Shaping a minibinder against a flavin reductase family protein

How does a small protein grip a surface where greasy side chains lie beside charges of both signs? A patch of strands and loops on a flavin reductase family protein from Rhizobium meliloti posed that problem. Covering leucine, valine and proline is generally favorable, but taking water away from a charged group is costly unless a polar partner replaces it.

The target sequence: MDAVFNTTPTAIDKETLRSTFAVVPGPVSIITLGNRTERYGATAGSLISLSLEPPLIGFAMKRGSGLLMRLSLGTRFGVSVLAAGQEEAARDFAESERDRFERTPWCEESGVPRIDDALAWFACDVVARHEAGDHEIVVGLVTIAERSLRQALLFAERRFHAFSSHPANKDQSQ

The starting binder, 72 residues long: MVLYKKREEDEDGKYYTYESIERQANGLFKAVFIGRDYDDTSGAYVAGADNLTEEEAEAFLAEQKEEFKKRR

All structures and outcomes here were computed, and none was tested in the laboratory.

The binder began with its strands against the target's Leu73, Val127 and Leu141, near the target's charged Arg76 and Asp125. Each round made substitutions in the best binder so far, called the reference, and was judged against it.

Round one combined Y18E and E22G in the binder's second strand, where Tyr18 rested on the target's Val127 and Leu141 and Glu22 grazed its His130. The variant was predicted to bind worse. It could not be placed reliably on the target. A charge facing hydrocarbon may have been costly, or glycine may have loosened the strand.

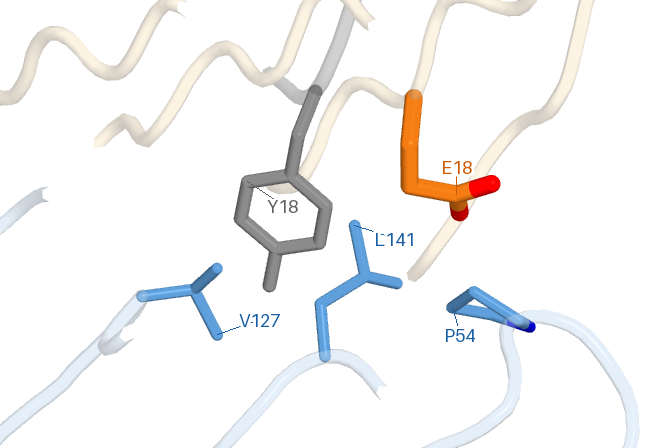
Y18E is shown near target Pro54, Val127 and Leu141, with the old side chain gray, the new one orange and target residues blue. Dashes in these pictures mark polar contacts in a single prediction; the discussion ignores those that don't recur across predictions.

Round two paired E22Y, beside the target's His130, with R36K. The binder's Arg36, in the third strand, formed a salt bridge with target Asp125, hydrogen-bonded to the backbone of target Gly74 and lay against target Arg76 despite their like charges. Predicted binding was worse, and no dependable complex emerged. Lysine kept the charge but perhaps could not reproduce arginine's spread of hydrogen bonds, though the tyrosine might also have contributed.

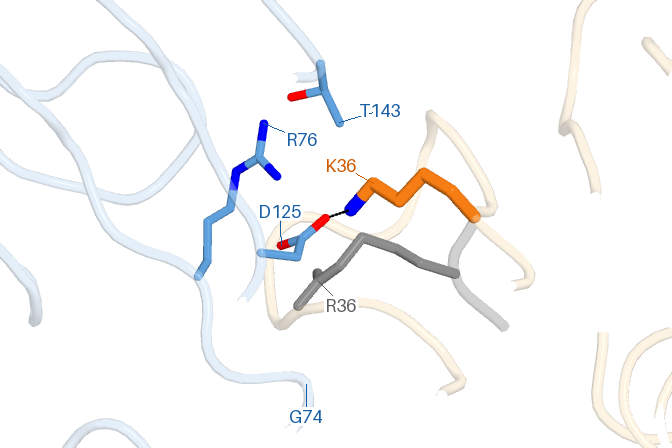
R36K is shown with target Gly74, Arg76, Asp125 and Thr143.

In round three, R7E replaced a first-strand arginine lying on target Leu141, and R36Q replaced the salt-bridge partner of target Asp125. This pair was predicted to bind worse. Its placement was uncertain, but losing positive charge near the target's acidic Glu53 and Asp125 was a plausible cause.

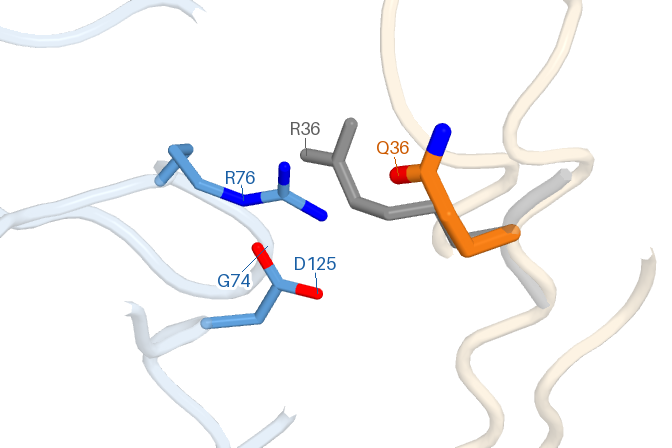
R36Q is overlaid on the reference pose beside target Gly74, Arg76 and Asp125.

Round four tried R36F, opposite target Asp125, with Y38W, at a loop tyrosine touching target Thr143. The design was predicted to bind worse and had no trustworthy pose. Phenylalanine cannot form a salt bridge, which may have mattered, as may the added bulk in the loop.

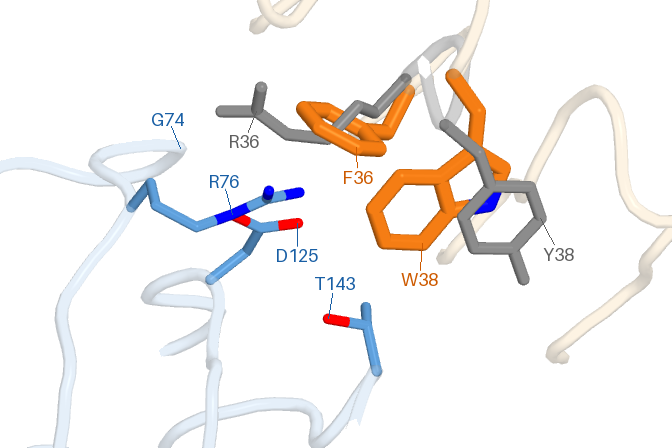
R36F and Y38W are overlaid on the reference pose near target Gly74, Arg76, Asp125 and Thr143.

Round five brought R7A, at the contact with target Leu141, and V46Y, at a fourth-strand valine against target Leu73. Again the prediction was for worse binding. The contacts were unresolved, so lost coverage from alanine and crowding from tyrosine both remained possibilities.

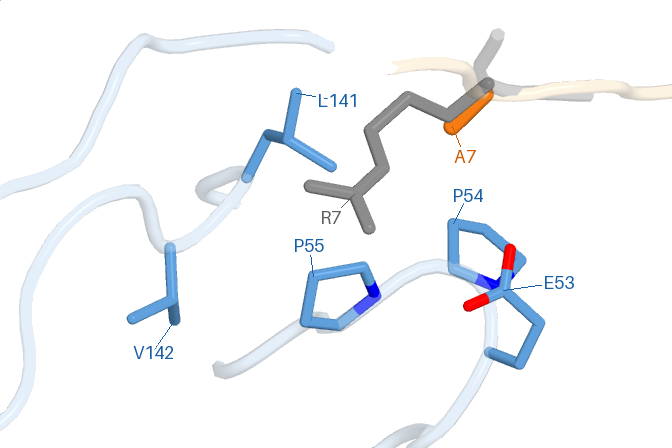
R7A is overlaid on the reference pose near target Glu53, Pro54, Pro55 and Leu141.

Round six introduced Y16F and I34F. The binder's Tyr16, in the second strand, hydrogen-bonded to target Asp125 and leaned on target Leu141, while its third-strand Ile34 met target Val127. The variant was predicted to bind worse, with no convincing placement. The missing hydroxyl or a poorly fitting ring at position 34 could have been responsible.

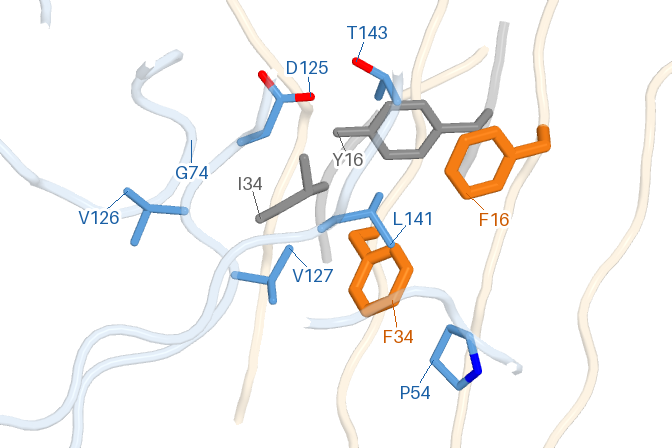
I34F and Y16F are shown with target residues including Asp125, Val127 and Leu141.

Round seven, still working from the starting design, joined E9P, at a first-strand position without lasting target contact, to Y18W, over target Val127 and Leu141. This design was predicted to bind better and became the reference. Trp18 kept those partners and also reached the target's Pro54 and Leu56, while the backbone of binder Tyr38 gained a hydrogen bond to target Arg76. The larger ring probably buried more nonpolar surface, although its effect was not separated from the proline's.

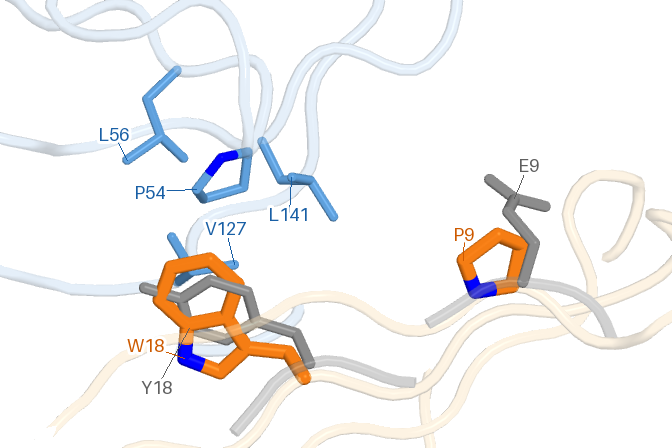
Y18W and E9P are shown with target Pro54, Leu56, Val127 and Leu141.

Round eight made R7Y alone. In the new reference, binder Arg7 formed a salt bridge with the target's Glu53 and lay along its Pro55 and Leu141. Better binding was predicted, and the substitution was carried forward. Tyr7 gave up the salt bridge but added target Pro54 to the other contacts. Aromatic faces sit well on proline rings, which apparently outweighed the ion pair.

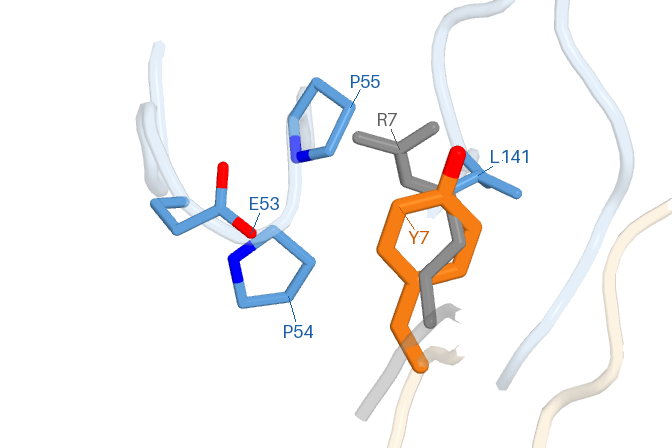
R7Y is shown beside target Glu53, Pro54, Pro55 and Leu141.

Round nine tested V46A, at the valine resting on target Leu73. It was predicted to bind worse. Ala46 only brushed the target's Leu73 and Gly74, suggesting that valine's branches had supplied useful packing.

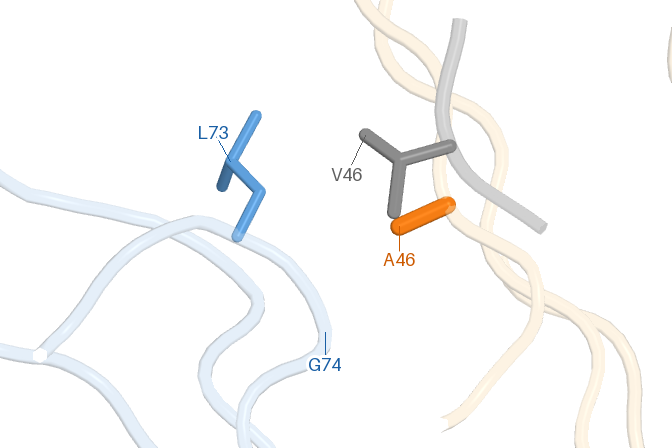
V46A is shown next to target Leu73 and Gly74.

Round ten combined R36S, at the arginine linking target Gly74 and Asp125, with A44S, at a loop alanine against that same glycine. Predicted binding was far worse, and the binder found no reliable position. Serine was probably too short to replace arginine's interactions, though added polarity at position 44 could have contributed.

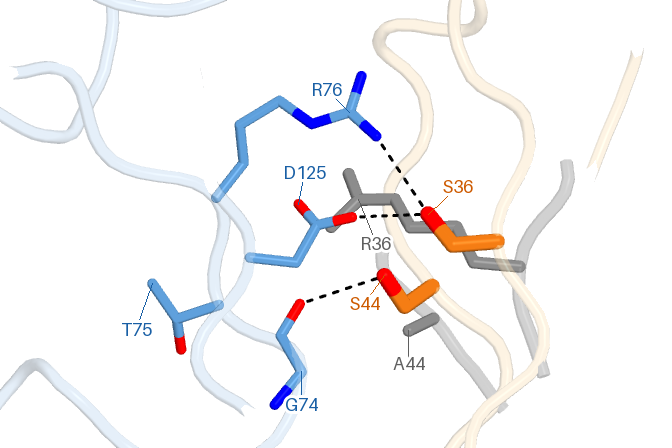
R36S and A44S are shown with target Gly74, Thr75, Arg76 and Asp125.

Round eleven placed K5P and A25P in binder loops. Lys5 had touched target Pro54 in the starting design, but neither residue had a steady contact in the reference. The pair was predicted to bind better, and both were kept. Neither proline engaged the target, and binder Tyr16 lost some packing against target Asp125, so the contacts did not explain the gain. Stiffer loops were one possibility.

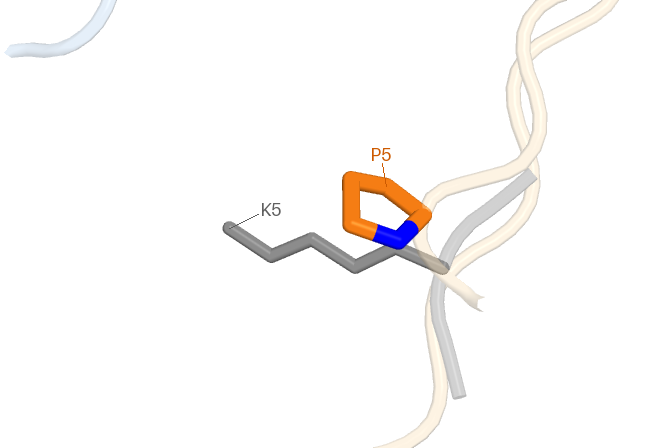
K5P is shown with no target residue close enough to be drawn.

Round twelve made Y16A, at the tyrosine spanning target Asp125 and Leu141, and E22S, at the glancing contact with target His130. The result was predicted to bind far worse. Neither new residue held a contact. Binder Ile34 picked up target Leu73, but the binder's Tyr38 lost its hydrogen bond to target Arg76, and its Thr41 left target Gly111. Removing the tyrosine may have unsettled the wider interface, although it was not tested alone.

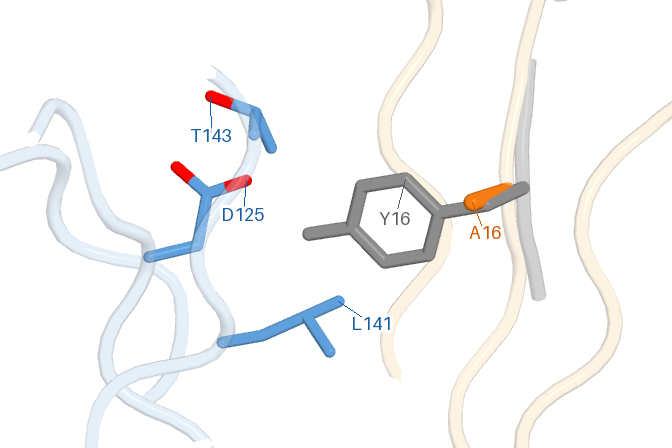
Y16A is shown near target Asp125, Leu141 and Thr143.

Round thirteen paired W18R, on the patch formed by target Pro54, Leu56, Val127 and Leu141, with A44H, against target Gly74. Much worse binding was predicted, with no credible pose. As in round one, a charge at position 18 seemed ill suited to nonpolar partners, and histidine may also have crowded the loop.

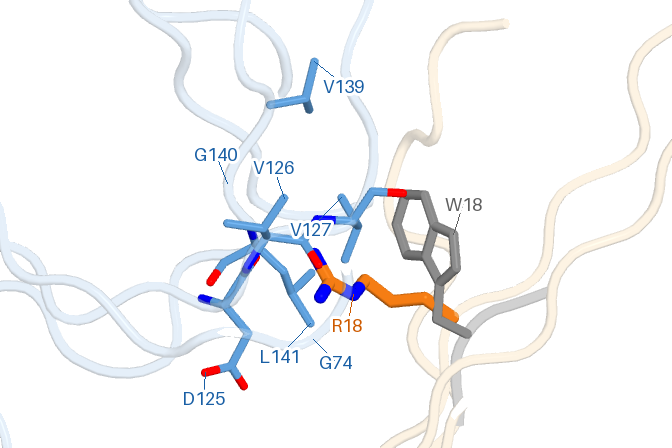
W18R is overlaid on the reference pose among target residues including Asp125, Val127 and Leu141.

Round fourteen changed one residue, with R36H, where arginine engaged the target's Gly74, Arg76 and Asp125. This variant was predicted to bind far worse. His36 made only a hydrogen bond to that aspartate, and the binder's loop lost its hydrogen bond to target Arg76 and its contact with target Gly111. Shorter and mostly neutral, histidine apparently could not hold this region together.

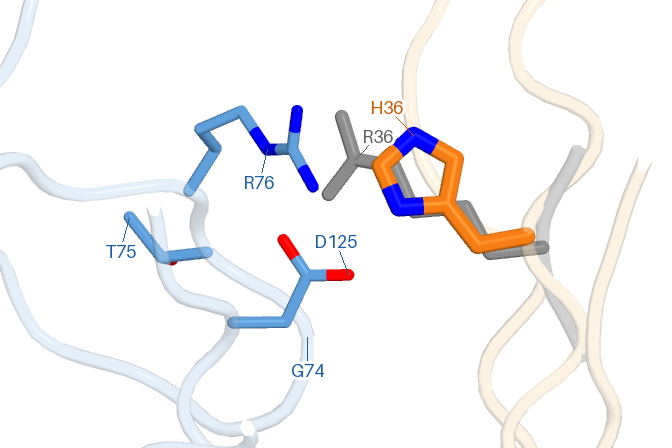
R36H is shown with target Gly74, Thr75, Arg76 and Asp125.

Round fifteen tried Y16H, facing target Asp125 and Leu141, with V32W, at a third-strand valine on target Leu73. The combination was predicted to bind worse. His16 kept the tyrosine's partners, and Trp32 added contact with target Ala128 and a hydrogen bond to the backbone of target Val127. However, binder Arg36 lost packing against target Asp125, and the same loop contacts disappeared as in round fourteen. The local gains may have come at the expense of the overall fit.

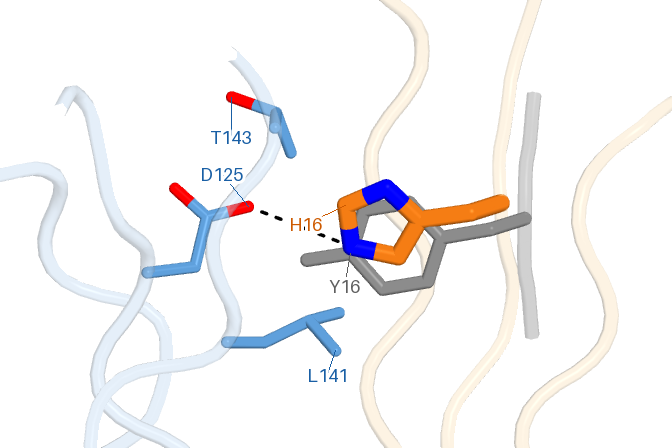
Y16H is shown beside target Asp125, Leu141 and Thr143.

Round sixteen combined T41L, at the loop threonine on target Gly111, with V46E, at the valine on target Leu73. The prediction was for far worse binding. Leu41 touched the target's Ser110 as well as its Gly111, but Glu46 scarcely reached the target leucine. By analogy with round nine, lost valine packing was a likely cause, perhaps aggravated by the charge, though T41L could not be ruled out.

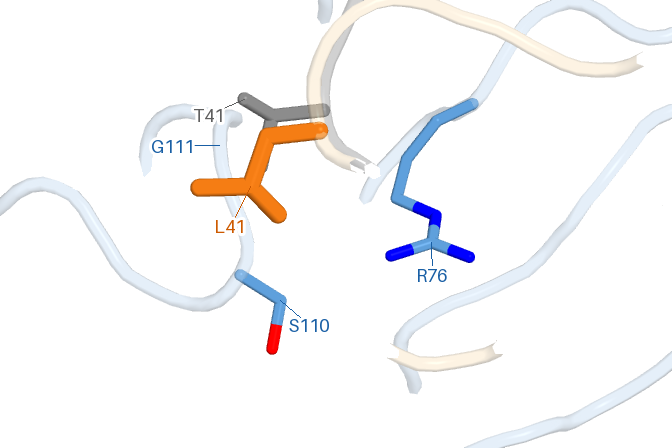
T41L is shown near target Arg76, Ser110 and Gly111.

The best design overall was the one from round eleven, carrying K5P, R7Y, E9P, Y18W and A25P. It was predicted to bind far better than the start, with a confidently modelled interface.

Its sequence: MVLYPKYEPDEDGKYYTWESIERQPNGLFKAVFIGRDYDDTSGAYVAGADNLTEEEAEAFLAEQKEEFKKRR

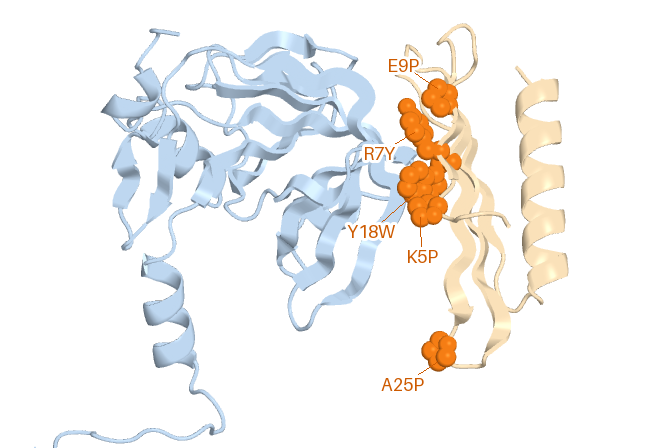
The final complex is shown with the target pale blue, the binder pale orange and side chains that differ from the start as orange spheres.

What did this target want from a binder? The predictions favored broad aromatic side chains over its nonpolar patch: tyrosine at binder position 7 against target Pro54, Pro55 and Leu141, and tryptophan at 18 reaching across to target Leu56 and Val127. Around target Asp125, they favored keeping the binder's Tyr16, with both ring and hydroxyl, and its Arg36, with the length and charge to link that aspartate to the target backbone. Medium-sized, branched hydrophobic residues at binder positions 32, 34 and 46 suited target Leu73 and Val127. Prolines at 5, 9 and 25 accompanied gains without making steady contacts.

The predictions argued against replacing binder Arg36 or shrinking binder Val46, each of which was tested alone. Paired substitutions suggested, less firmly, avoiding charge at 18 or 46, replacements at 16, and large rings at 32, 34 or 46. They also disfavored extra local contacts that came with the loss of the binder loop's hold on the target's Arg76 and Gly111.